The target is an SGNH/GDSL hydrolase family protein from Corynebacterium.

Target sequence: MQEYPKAVSQRDFTENQNMNRYRLRVSFFESAQVGPDDILMVGDSITEHCEFAEMTGNLRVKNRGIGGDTVAGLLNRIGNVTAGAPAAIVINIGINDFKPENNNPNELLLADFESIVKHVRGTCPQTALVCSSILPVNAADFDRVADNSEIREYNDGIKSLCERYRAVFIDTIIFPAHSR

Starting minibinder sequence: MSDDDDEEEDAMDQLYAALLIAEALVDDRDDGDSEERRRRRKRRRREIIEEAERRFGDRNPELVRQLREEFER

All structures, and the effect of every mutation on binding, are inferred from computational predictions rather than measured.

The first variant carries R55Q, in helix 2 of the binder, where the arginine forms a hydrogen bond to the backbone of target M55. Predicted binding strength seems level with that of the starting design, which remains the parent sequence. The shorter glutamine loses the bond and only grazes M55, suggesting that this bond adds little to the interface.

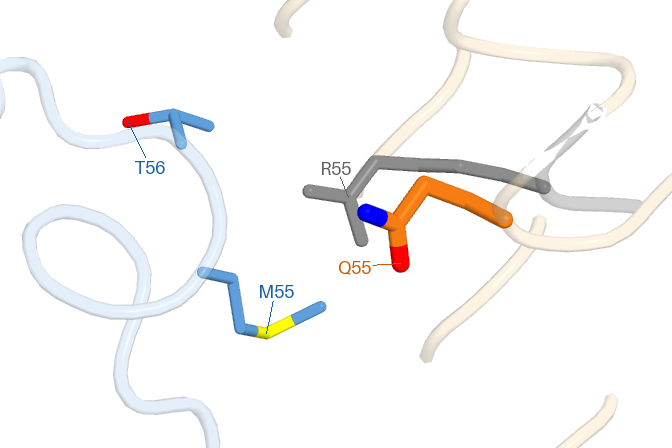
R55Q beside target M55 and T56, with the old side chain in gray, the new one in orange and target residues in blue. The close-ups each come from a single predicted structure, whose polar contacts are dashed; the description keeps to bonds found in a majority of the models.

A18I/L19H changes two neighbors in helix 1. Binder A18 lightly touches target V90, V130 and I170, while L19 sits against the hydrophobic target residues I39, M41, F52 and V61. Following these mutations, predicted binding is reduced, and the pair is dropped. I18 meets target I170, H19 trades target I39 for T56, and binder Q14 loses hydrogen bonds to target N92 and the S133 backbone. Crowding at position 18 or a polar ring in a greasy patch could each be responsible.

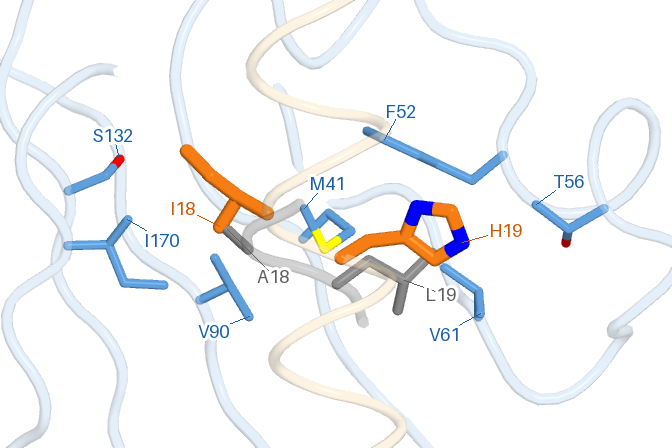
A18I/L19H with target M41, F52, T56, V61, V90, S132 and I170.

I21L/L63Y alters I21 in helix 1, which rests on target I170, and L63 in helix 3, which rests on target F175. The modelled effect on binding is neutral, so the parent sequence stands. L21 shifts to target V168, while Y63 reaches target I170 and I173. The variant seems to exchange one set of hydrophobic contacts for another of similar worth.

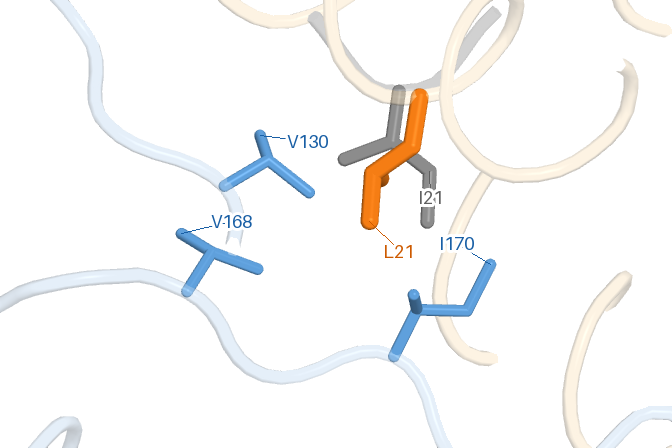
I21L with target V130, V168 and I170.

D10F/L15Q lies in helix 1. D10 contacts target P176 and hydrogen-bonds to H178, and L15 nestles among target I46, T47, F52 and N92. Computed binding strength appears about equal to that of the parent sequence, and neither mutation is kept. F10 only brushes target L135, whereas Q15 retains most of the leucine's neighbors and adds a hydrogen bond to target T47. That bond may offset the cost of taking a polar group away from water.

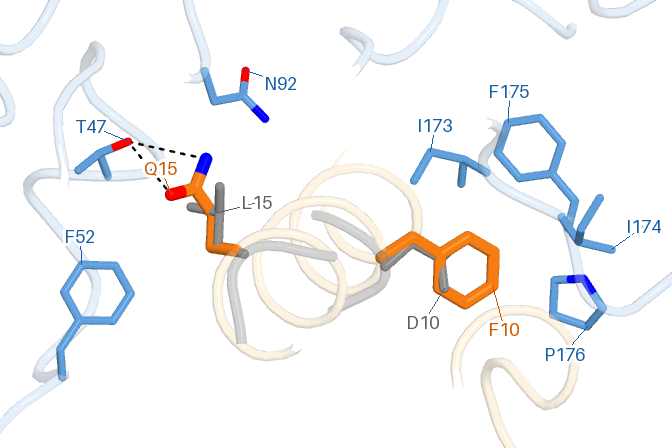
D10F/L15Q with target T47, F52, N92 and the stretch from I173 to P176.

A18G removes the methyl group with which this helix 1 position skims target V90, V130 and I170. With this mutation, predicted binding is enhanced, and the variant becomes the parent sequence. G18 touches the same residues just as lightly, but binder Q14 gains contact with target L135, and binder I21 with target V168. Glycine usually costs a helix some stability, yet here the missing side chain may let the helix settle better against the target's strands. A mutation can thus act through the residues around it.

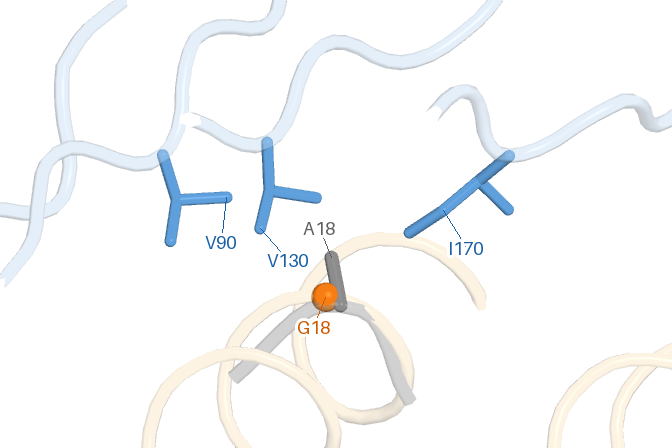
A18G facing target V90, V130 and I170.

A17I, made on the G18 background, enlarges the adjacent alanine, which has only a glancing contact with target I170. The predicted effect is unfavorable, and A17 stays. I17 finds no lasting partner on the target, and the contacts that binder Q14 and I21 had gained with target L135 and V168 disappear. Binder E7 also comes near the like-charged target D141. The branched side chain may disturb the seating of the helix while offering nothing in return.

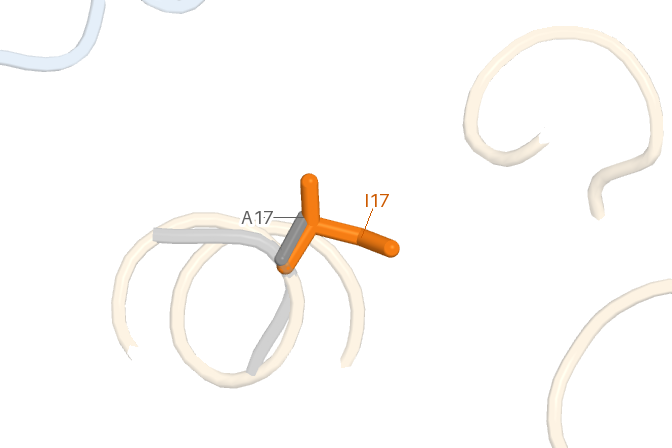
A17I, with no target residue close enough to be drawn.

L19A/V26A trims two hydrophobic side chains in helix 1: L19, set against target I39, M41, F52 and V61, and V26, set against target I39 and A87. Modelled binding strength seems lower than for the parent sequence, so both original residues remain. A19 keeps only M41, A26 scarcely reaches A87, and binder E23 loses its hydrogen bond to target N58. Alanine is probably too small to cover this nonpolar surface, although the loss cannot be divided between the two mutations.

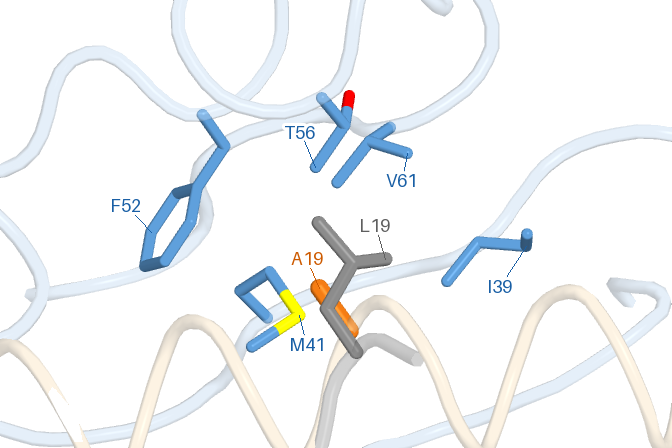
L19A with target I39, M41, F52, T56 and V61.

G18M/L19M puts long, flexible side chains where G18 skims target V90, V130 and I170 and where L19 fills the patch around target M41 and F52. After the double mutation, computed binding is reduced, and the variant is set aside. M18 makes broad contact with target V90, V130, C131, S132 and I170, but M19 exchanges target I39 for T56, and binder Q14 loses a hydrogen bond to target S133. Bulk at position 18 may displace the helix, or methionine may fit position 19 less well. Extra contacts at one residue need not improve the whole interface.

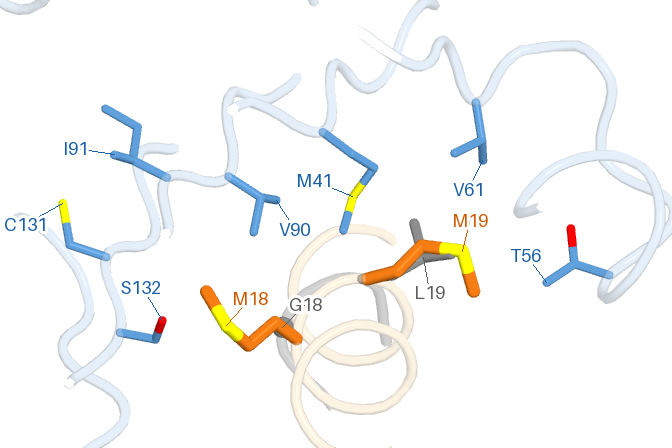
G18M/L19M with target M41, T56, V61, V90, I91, C131 and S132.

E7V replaces a glutamate early in helix 1 that lies loosely along target L135, P136, V137 and N138. The prediction shows essentially no effect on binding, and E7 is retained. V7 settles against target L135 while binder Q14 gives up its own contact with that residue, so gain and loss may cancel.

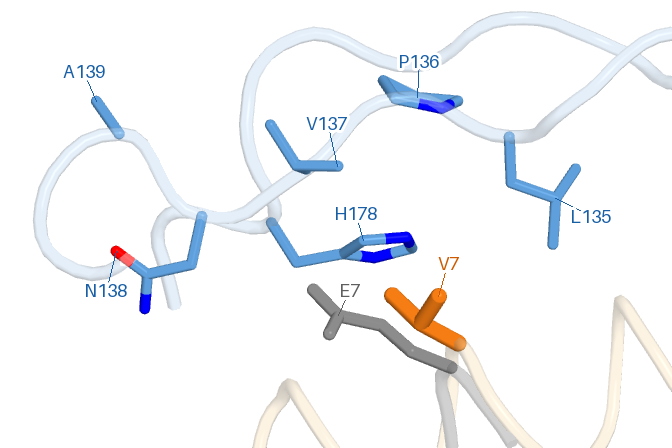
E7V with target residues L135 to A139 and H178.

R55A cuts back the helix 2 arginine that hydrogen-bonds to the backbone of target M55. Expected binding strength is on a par with that of the parent sequence, which is kept. A55 has no persistent contact with the target. Together with R55Q, this suggests that the bond is dispensable, perhaps because water satisfies these polar groups about as well.

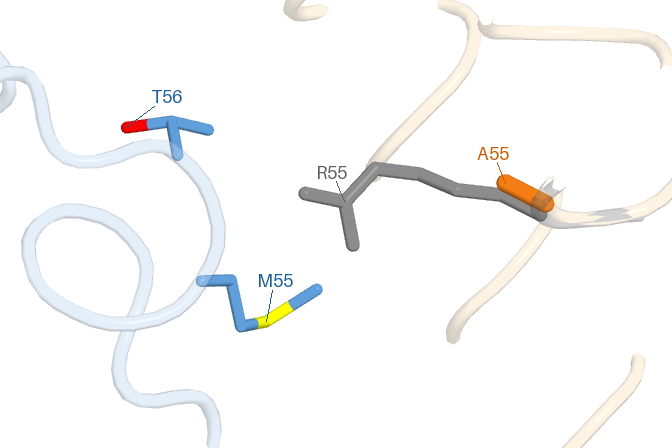
R55A beside target M55 and T56.

D6S/Q14L changes two helix 1 residues. D6 just reaches target S179, whereas Q14 hydrogen-bonds to target N92, S133 and T172 and lies against S132 and L135. Following these mutations, predicted binding is essentially unaltered, and neither is carried forward. S6 makes no stable contact, L14 leans on target S132, I170 and T172, and binder E62 picks up target I174. Nonpolar packing apparently can stand in for the glutamine's hydrogen bonds, however important they look in a model.

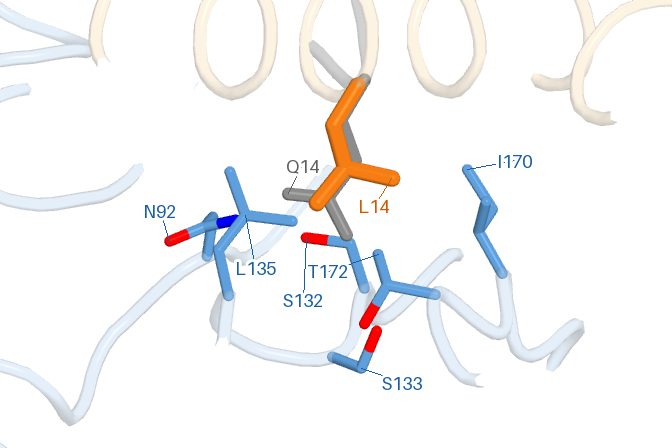
Q14L with target N92, S132, S133, L135, I170 and T172.

I21W/E70Q involves I21 in helix 1, which lies across target V168 and I170, and E70 in helix 3, which also contacts V168. The computed effect is unfavorable, leaving the parent sequence in place. W21 keeps the isoleucine's partners, but Q70 disengages, binder Q66 loses its packing against target D171, and binder E7 approaches the negative charge of target D141. The large indole may push helix 3 away, though E70Q could also account for the decline.

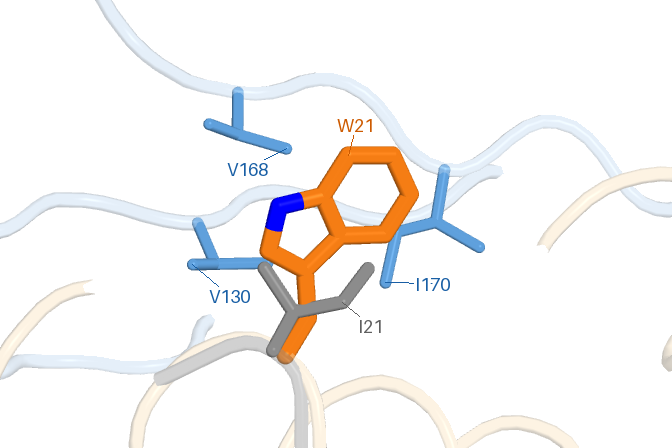
I21W with target V130, V168 and I170.

Y16L/E62G alters two residues with only marginal contacts in the parent sequence: Y16 in helix 1, near target M55, and E62 in helix 3, near target I174. Predicted binding strength seems higher than before, and this variant becomes the parent sequence. L16 now sits firmly against target M55, while G62 only grazes target I173. Leucine may fit the nonpolar methionine better than the larger tyrosine does, but removing the glutamate could also help, and neither mutation is tested alone.

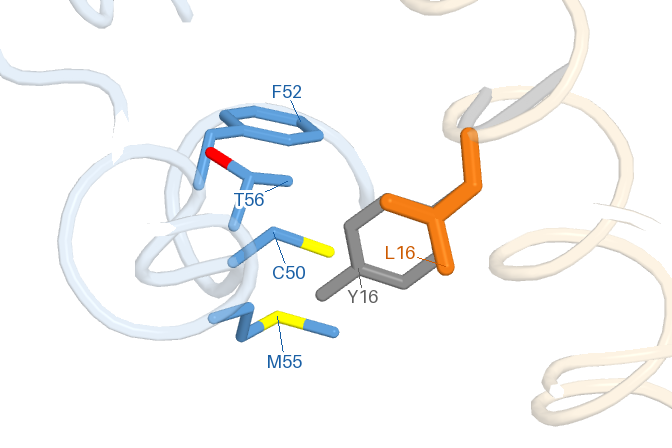
Y16L with target C50, F52, M55 and T56.

D3E/N60F changes two binder loop residues, neither of which has a consistent contact with the target. With these mutations, modelled binding is greatly reduced, and both are discarded. E3 remains unengaged and F60 lands on target T172. Meanwhile, binder I21 moves from target V168 to V130, Q66 loses its packing against target D171, and R55 loses its bond to target M55. Making room for the phenyl ring may shift the binder, but these contacts do not fully explain so large a drop.

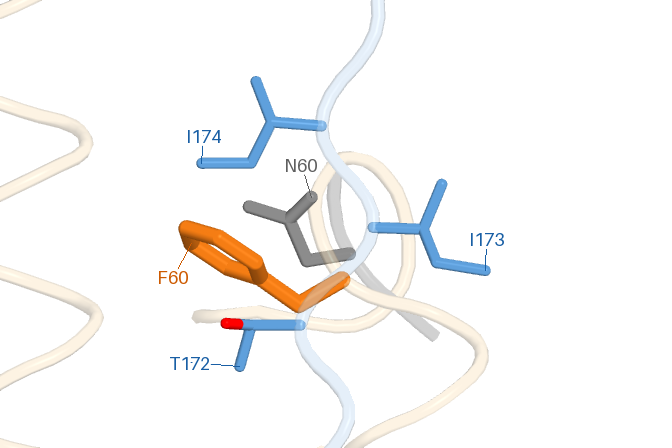
N60F with target T172, I173 and I174, with the old binder laid onto the new pose.

L15H replaces the helix 1 leucine surrounded by target I46, T47, F52 and N92. The mutation has no appreciable predicted effect, and L15 stays. H15 keeps all of these neighbors, adds target M41 and hydrogen-bonds to target T47. As with Q15, a polar side chain seems to be tolerated here because the threonine offers it a partner.

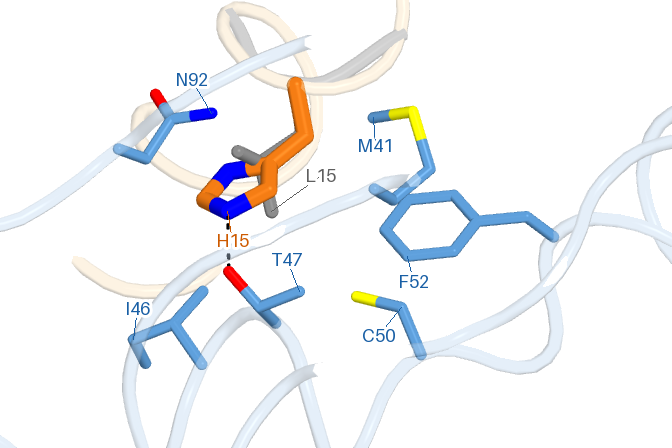
L15H with target M41, I46, T47, C50, F52 and N92.

The best design overall is Y16L/A18G/E62G. It is predicted to bind better than the starting design, and its interface is modelled with confidence.

Final sequence: MSDDDDEEEDAMDQLLAGLLIAEALVDDRDDGDSEERRRRRKRRRREIIEEAERRFGDRNPGLVRQLREEFER

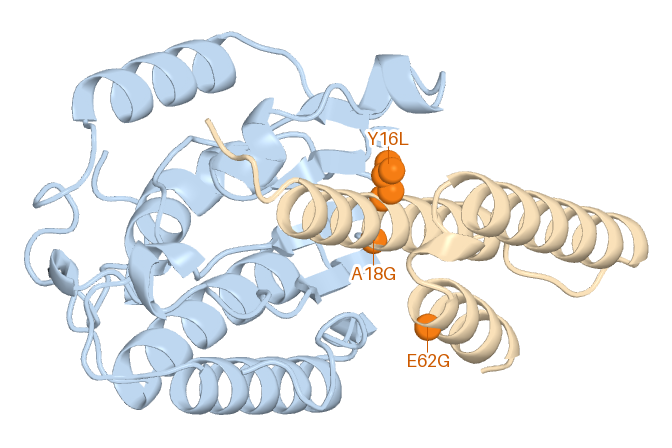
The final complex, with the target in pale blue, the binder in pale orange and the side chains that differ from the start as orange spheres.

For this target, the predictions favor a binder that lays a largely hydrophobic helix 1 against the patch formed by target I39, M41, I46, F52 and V61 and the strand bearing V168 and I170. On the binder, they favor medium-sized aliphatic residues at positions 19, 21 and 26, alanine over isoleucine at 17, and glycine at 18, the only gain traced to a single mutation. Leucine at 16, against target M55, is favored in combination with glycine at 62.

Binder positions 14 and 15 also carry much of the contact but appear more permissive: 14 accepts glutamine or leucine, and 15 accepts leucine or a polar residue able to bond to target T47. Positions 6, 7, 10, 55 and 63 tolerate the substitutions tried, without gain. The predictions disfavor added bulk at 17 and, on the evidence of paired mutations only, large residues at 18 or 21, replacing L19, trimming V26, and phenylalanine at loop position 60 alongside D3E. Overall, they favor side chains that preserve the seating of helix 1 over those that simply add contacts of their own.